Editing a helical minibinder against a DUF4440 domain-containing protein

The target is a DUF4440 domain-containing protein from a bacterium of the candidate phyla, and the chain used here may be only one domain of it. The binder is a 76-residue minibinder. All structures and binding outcomes described here are computed; none has been measured in a laboratory.

Target sequence: MKDEKWGEVLDRILTNFKVLSREQTKEGVSDIETLIFEAPIGKIKMVRTVKPVVLDKKIIGAHRRGKSAAQYEYIYSPDEKSSTLAVYREVGGEWEAVDADNLIK

Starting binder sequence: QNSMSSEDVEFAKVLAFLGFTMALQKAEEMMQAAMRRGDEEARRRARERYIRMRRFAYRLYREIIRIIEEEAEDNQ

Predicted complex (target, then binder):
């Protein structure tokens, strides 16, 4: 989900629900936004991950001494991004992915 | 006939989920308002109405998700 559509989703959430937390973090090359809000069915967590598109993957460590496994270097696009969104609901203190068929008991 | 990208499917599912969640919030607010004004029988009726509204909203949400998924499959 790209920035424009995420902005629409975020605006609707901030307008209609009590937001408990909103954090932005970085894991390696990925930018991660985590939003937790209250809903009638419990707490909802949305995790958006944005990372650069992988242009190439190269094997490194060909001249290693005492190493047993190949390692990789990733070449990233300087301007092209990939984004995903995951939605979870808190059930019994654990985060479960939202599943339309098993959302309400 | 529809040409939905994976991003369009992701967005449509999230909007359906939010719409369902907002409908439940409205139904809960209506129940709470009715419960403040009523005797015990009125409170029971308000709670029962909330349960029916919740079930209907959930069935509608599931149907919308299935339609979105069917359209995504047809575009593979």
């Amino acid at each position: 989900m790209k920035d424009e559509k995420w902005g629409e989703v975020l605006d609707r959430i901030l307008t209609n629900f009590k937001v408990l937390s909103r954090e932005q973090t970085k894991e390696g090359v990925s930018d991660i936004e985590t939003l937790i809000f209250e809903a009638p069915i419990g707490k909802i967590k949305m995790v958006r991950t944005v990372k650069p598109v992988v242009l190439d993957k190269k094997i490194i460590g060909a001249h290693r001494r005492g190493k047993s496994a190949a390692q990789y270097e990733y070449i990233y696009s300087p301007d092209e991004k990939s984004s995903t969104l995951a939605v979870y609901r808190e059930v019994g203190g654990e985060w479960e992915a939202v599943d339309a068929d098993n959302l309400i008991k | 006939q529809n040409s939905m990208s994976s991003e369009d499917v992701e967005f449509a599912k999230v909007l359906a989920f939010l719409g369902f969640t907002m409908a439940l919030q409205k139904a809960e607010e209506m129940m709470q308002a009715a419960m403040r004004r009523g005797d015990e029988e009125a409170r029971r009726r308000a709670r029962e109405r909330y349960i029916r509204m919740r079930r209907f909203a959930y069935r509608l949400y599931r149907e919308i998700i299935r339609i979105i998924e069917e359209e995504a499959e047809d575009n593979q």

The site on the target mixes several surfaces. One helix offers K5, V9, R12, I13 and N16, with M1 and K2 just before it and F17 just after. Strands contribute F37, I44, M46, S83, L85 and V87. Loops supply A39, P40 and I41, and a last stretch runs from V98 through A100, D101, N102, L103 and I104. Much of this is greasy, with charge at K2, K5, R12 and D101. The binder meets it with two helices: helix 1 runs along the target's helix and strands, while helix 2 faces the last loop. Each design below edits the running best, which at first is the starting binder.

What happens if two helix 1 residues become tyrosine, F20Y and Q25Y? In the starting binder, F20 packs against target residues I41, L103 and I104. Q25 hydrogen-bonds to the backbone of N16 and packs against F17 and P40.

Result: predicted binding is greatly reduced, and the starting binder remains the running best. Y20 keeps only L103 and Y25 only P40, while binder residue I65 loses A100. A likely reason is that tyrosine's added polarity suits the greasy surroundings of F20 poorly, but the pair cannot be separated.

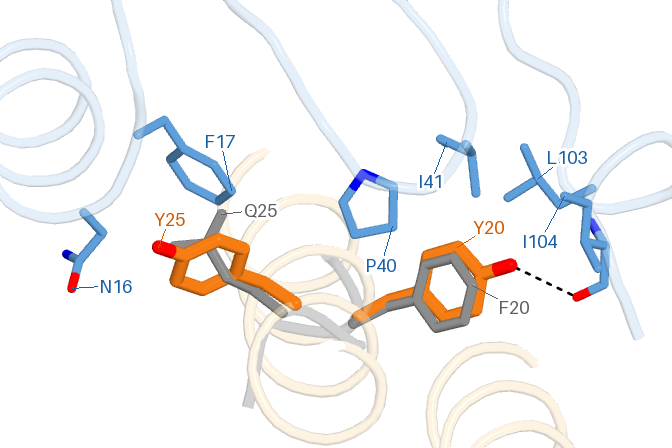
Close-up of F20Y and Q25Y, with the old side chains gray, the new ones orange and target residues N16, F17, P40, I41, L103 and I104 blue. In every panel, a dashed line is a polar contact in that particular model; a bond that most other predictions lack is treated as absent in the text.

Can E10, on helix 1, take the opposite charge through E10R? The glutamate hydrogen-bonds to the backbone of target residues M1 and L85, and it also packs against M1.

Result: the calculation strongly disfavors the edit, so E10 stays. The model gives no reliable placement for this design, leaving no new contacts to read. Putting a positive charge where an acid sat, in a region that includes K2 and K5, is probably unfavorable.

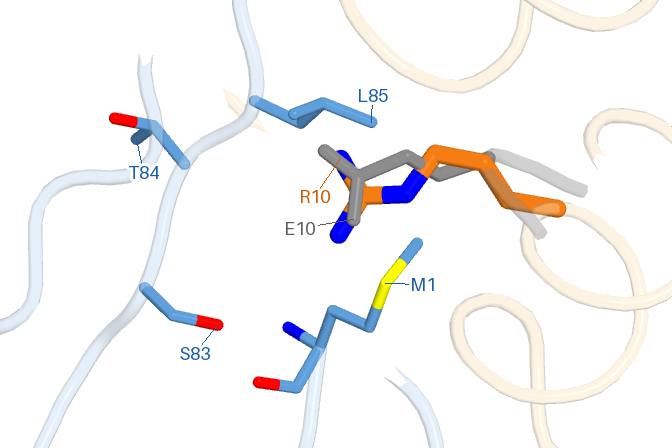
Close-up of E10R with target residues M1, S83, T84 and L85.

What do larger or flatter aromatic groups do on both helices, with L18F and R62Y together? L18 packs against target residue I13. R62, on helix 2, packs against A100 and forms a salt bridge with D101.

Result: predicted binding drops sharply, and neither edit is kept. The binding pose is too uncertain to show what F18 or Y62 touches. Tyrosine cannot replace arginine's charge opposite D101, which may contribute, though L18F could matter as much.

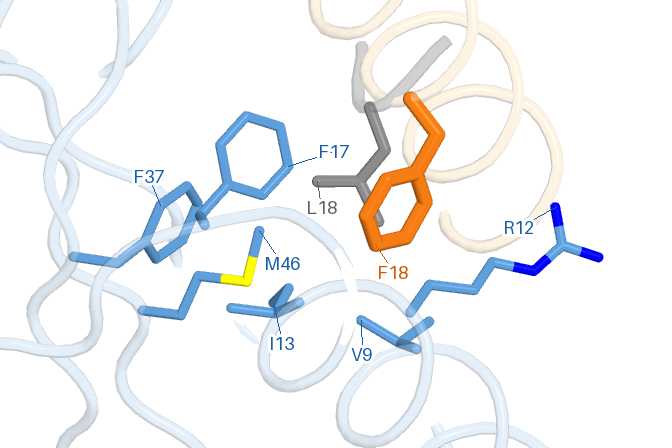
Close-up of L18F, laid onto the earlier design's pose, with target residues V9, R12, I13, F17, F37 and M46.

Can leucine stand in for two phenylalanines on helix 1, F11L and F20L? F11 packs against M1, K5 and V9 of the target, and F20 against I41, L103 and I104.

Result: this design is strongly disfavored by the calculation, and both phenylalanines remain. No trustworthy pose comes back. Leucine is greasy but smaller and not aromatic, so lost packing is a plausible cause; which position matters more is unresolved.

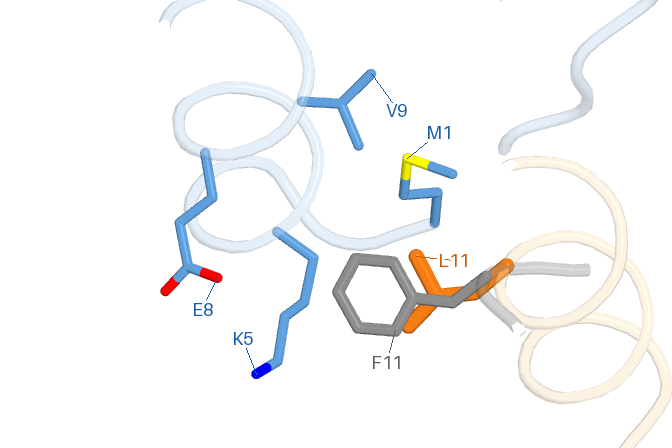
Close-up of F11L with target residues M1, K5, E8 and V9.

What if E10 loses its charge and F17 loses its ring, through E10Q and F17I? E10 holds the backbone of M1 and L85. F17 packs against five target residues: I41, I44, V87, V98 and L103.

Result: a large reduction in predicted binding leaves the running best unchanged. The model does not settle on a dependable arrangement, so the contacts offer no explanation. Isoleucine probably fills less of the space among those greasy residues, but this pair alone cannot say whether E10Q also hurts.

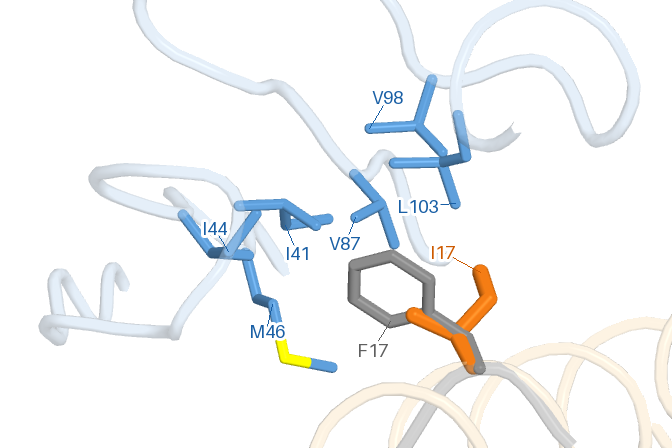
Close-up of F17I with target residues I41, I44, M46, V87, V98 and L103.

Could a greasy side chain serve at position 10, as in E10L? The glutamate being replaced packs against target residue M1 and hydrogen-bonds to the backbone of M1 and L85.

Result: predicted binding is reduced, and E10 is retained. L10 still packs against M1, but the binder shifts. L18 gains F17 and F37 and Y58 gains I41, while V14 loses M1 and L85 and F17 loses V87. Leucine's side chain cannot make the glutamate's hydrogen bonds, a likely part of the cost.

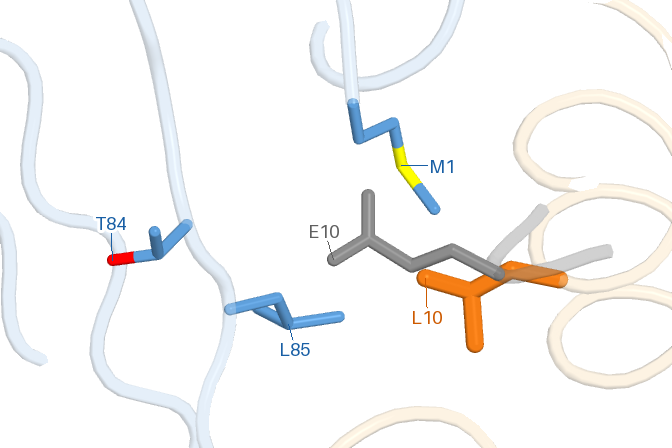
Close-up of E10L with target residues M1, T84 and L85.

What does F17I do by itself? Here E10 is untouched, and the phenylalanine being replaced sits among I41, I44, V87, V98 and L103 of the target.

Result: the calculation strongly disfavors this single edit, so F17 stays. Again there is no firm pose from which to read contacts. The edit is costly without any help from position 10, which fits the idea that this greasy pocket favors the larger aromatic ring.

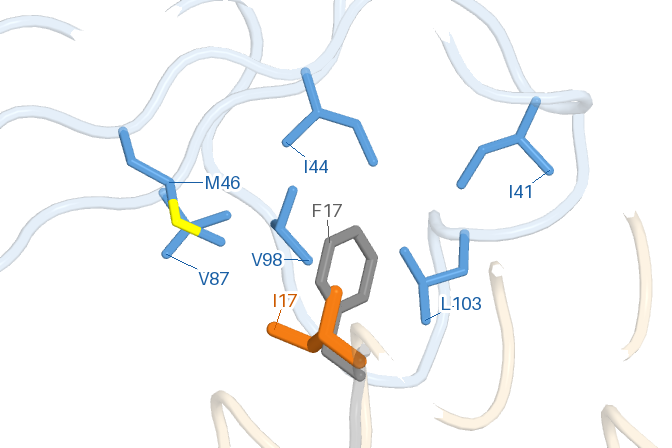
Close-up of F17I as a single edit, with target residues I41, I44, M46, V87, V98 and L103.

What if F11, on helix 1, becomes acidic through F11D? The phenylalanine packs against target residues M1, K5 and V9.

Result: predicted binding is improved, and F11D is carried forward in the new running best. D11 still packs against M1 and K5 and adds a salt bridge with K5. Nearby, V14 gains V87 and L18 gains V9 and R12, while E7 loses its contacts with M1 and K2. The likely benefit is the pairing of a negative side chain with a positive lysine.

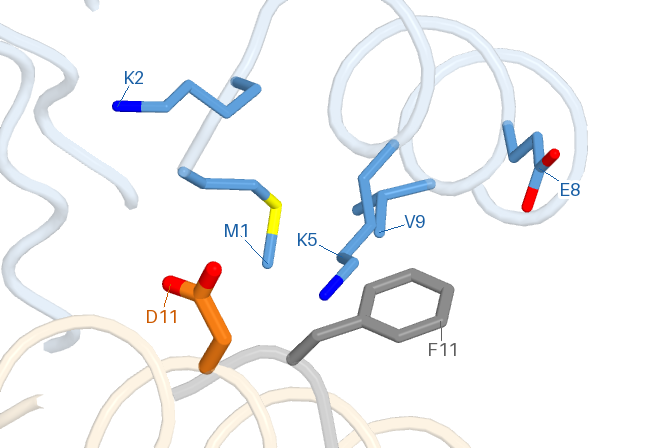
Close-up of F11D with target residues M1, K2, K5, E8 and V9.

Can helix 2 be trimmed with Y58T and I65V? In the running best, Y58 hydrogen-bonds to the backbone of A100, D101, N102 and L103, and packs against A100, L103 and I104. I65 packs against A100.

Result: this pair is disfavored by the calculation, and the F11D design remains the running best. T58 keeps only I104, whereas V65 still packs against A100. R62 gains a hydrogen bond to the backbone of A100. Threonine is much smaller than tyrosine and has no ring, which may explain the lost packing.

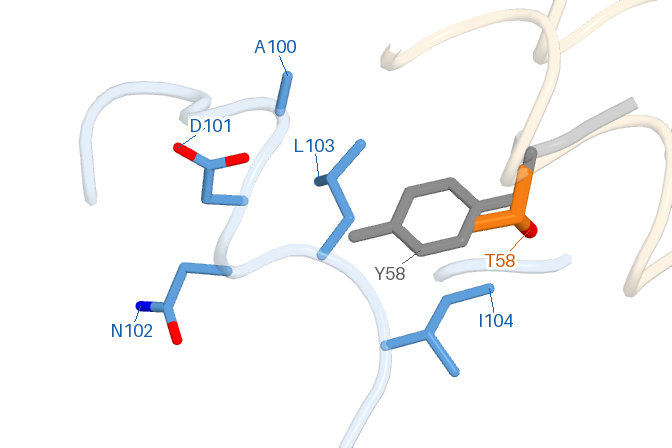
Close-up of Y58T with target residues A100, D101, N102, L103 and I104.

What do edits away from the contact surface do, in the pair M4L and A23P? M4 lies in a loop and A23 within helix 1. Neither has a steady contact with the target.

Result: predicted binding falls by a large margin, and neither edit is kept. The model finds no convincing pose. Proline commonly disrupts a helix when placed inside it, so A23P may damage the binder's own shape, though M4L is not tested separately.

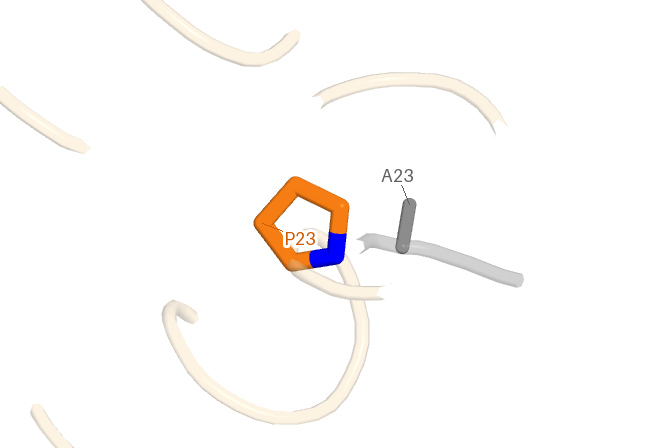
Close-up of A23P, where no target residue is close enough to be drawn.

How does the site respond to F20L together with R62M? F20 packs against I41, L103 and I104 of the target; R62 packs against A100 and pairs with the charge on D101.

Result: the calculation disfavors this design strongly, so F20 and R62 remain. L20 makes only a marginal contact with L103. M62 packs against A100 and I104 but, being uncharged, cannot keep the salt bridge. L15 gains M1, while L18 loses R12, R54 loses I104 and Y58 loses its hydrogen bond to A100. Both edits may contribute.

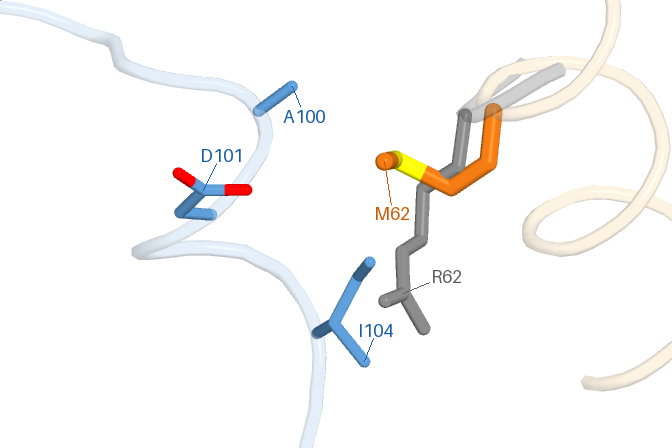
Close-up of R62M with target residues A100, D101 and I104.

Does an added positive charge at M53R, on helix 2, make a difference? M53 has no steady contact with the target.

Result: predicted binding is essentially unchanged, and M53 is kept. R53 makes no steady contact either, which probably explains the small effect.

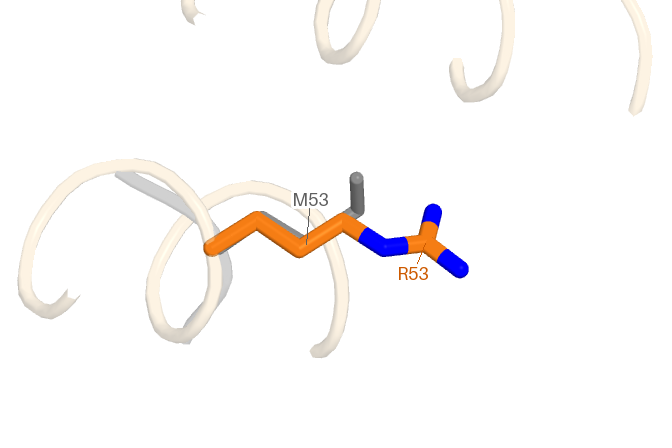
Close-up of M53R, where no target residue is close enough to be drawn.

What if two polar positions on helix 1 become greasy, T21L and E28L? T21 packs against target residues F17 and I41, while E28 only grazes P40.

Result: predicted binding is improved, and both edits join F11D in the new running best. L21 now packs against F17, F37, A39 and I41, L28 packs against P40, and M22 gains N16. Larger greasy side chains plausibly suit these mostly greasy neighbors, but the gain belongs to the pair.

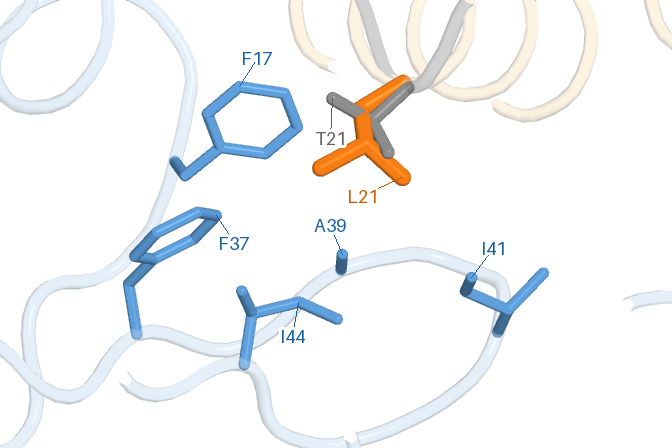
Close-up of T21L with target residues F17, F37, A39, I41 and I44.

Does I65V matter when tried without a change at Y58? I65, on helix 2, packs against target residue A100.

Result: predicted binding stays about the same, and I65 is kept. V65 still packs against A100. The two side chains are both greasy and close in size, so a small effect is unsurprising. This also suggests that Y58T accounts for most of the earlier pair's loss, although that pair was tested before T21L and E28L were added.

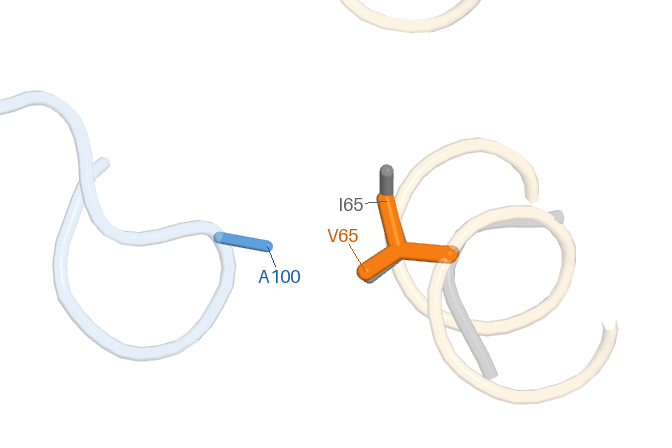
Close-up of I65V with target residue A100.

Is there room for a much larger ring at L18W? In the running best, L18 on helix 1 packs against V9 and R12 of the target.

Result: the calculation strongly disfavors tryptophan, and L18 stays. W18 touches R12, I13 and F17, and L15 gains K5. However, D11 loses its packing and salt bridge with K5, and E7 loses its hydrogen bond to the backbone of M1. Tryptophan's bulk may be poorly accommodated here, despite its new contacts.

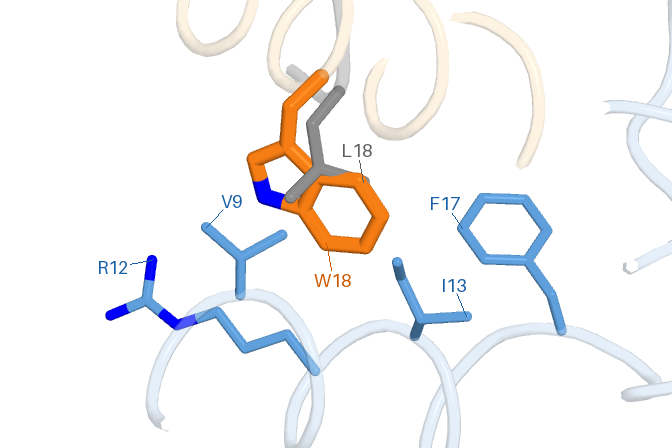
Close-up of L18W with target residues V9, R12, I13 and F17.

Can helix 2 exchange its tyrosines for Y58L and Y61W? Y58 hydrogen-bonds to the backbone of A100 and L103 and packs against A100, L103 and I104. Y61 packs against A100 and L103.

Result: predicted binding is reduced, and both tyrosines remain. L58 has only slight contact with A100 and I104. W61 keeps A100 and L103 and adds V98. R62 gains a hydrogen bond to the backbone of A100 but loses its salt bridge with D101, while F17 loses L103 and F20 loses I104. Leucine's side chain cannot hydrogen-bond as tyrosine's can, a likely cost, but the effect of Y61W is not isolated.

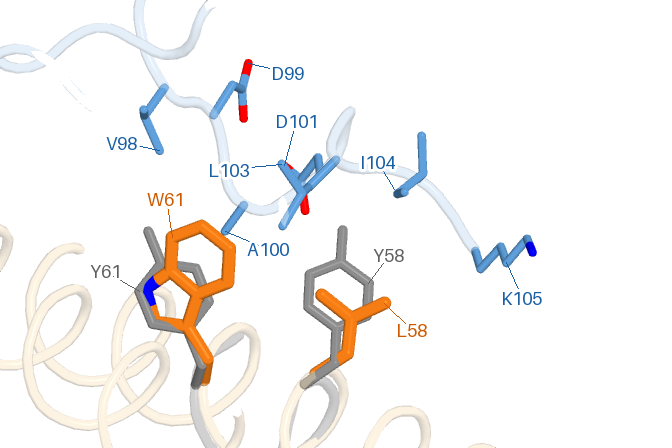
Close-up of Y58L and Y61W with target residues V98, D99, A100, D101, L103, I104 and K105.

The overall best is the starting binder with F11D, T21L and E28L, and its predicted interface is confident.

Final binder sequence: QNSMSSEDVEDAKVLAFLGFLMALQKALEMMQAAMRRGDEEARRRARERYIRMRRFAYRLYREIIRIIEEEAEDNQ

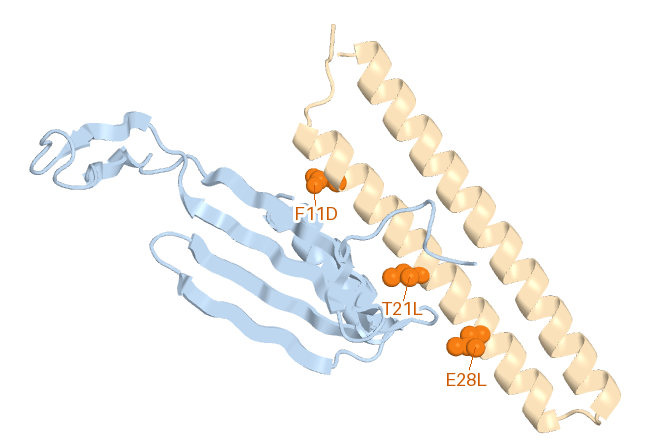
The whole final complex, with the target pale blue, the binder pale orange and the side chains that differ from the start shown as orange spheres.

What this target wants, as far as the predictions favor it, is a binder whose helix 1 matches both greasy and charged neighbors. F17 is the clearest greasy anchor: isoleucine fails there even alone. Phenylalanine also looks preferable at position 20, but every alternative there was tested with a second edit. Leucine at 18 is favored over tryptophan, and phenylalanine did no better in a pair. Around F17, F37, A39, I41 and P40 of the target, leucines at 21 and 28 are favored together.

Acids suit the end near M1 and K5. D11 pairs with K5, and glutamate at 10 is favored over leucine and arginine, each tested alone. On helix 2, Y58 appears important for the loop from A100 to I104, and R62 complements D101, though its replacements were never tested alone. Position 65 tolerates isoleucine or valine, and 53 seems indifferent to the one change tried. The predictions advise against shrinking F17, losing the acid at 10 or crowding 18, and they urge caution with proline inside helix 1.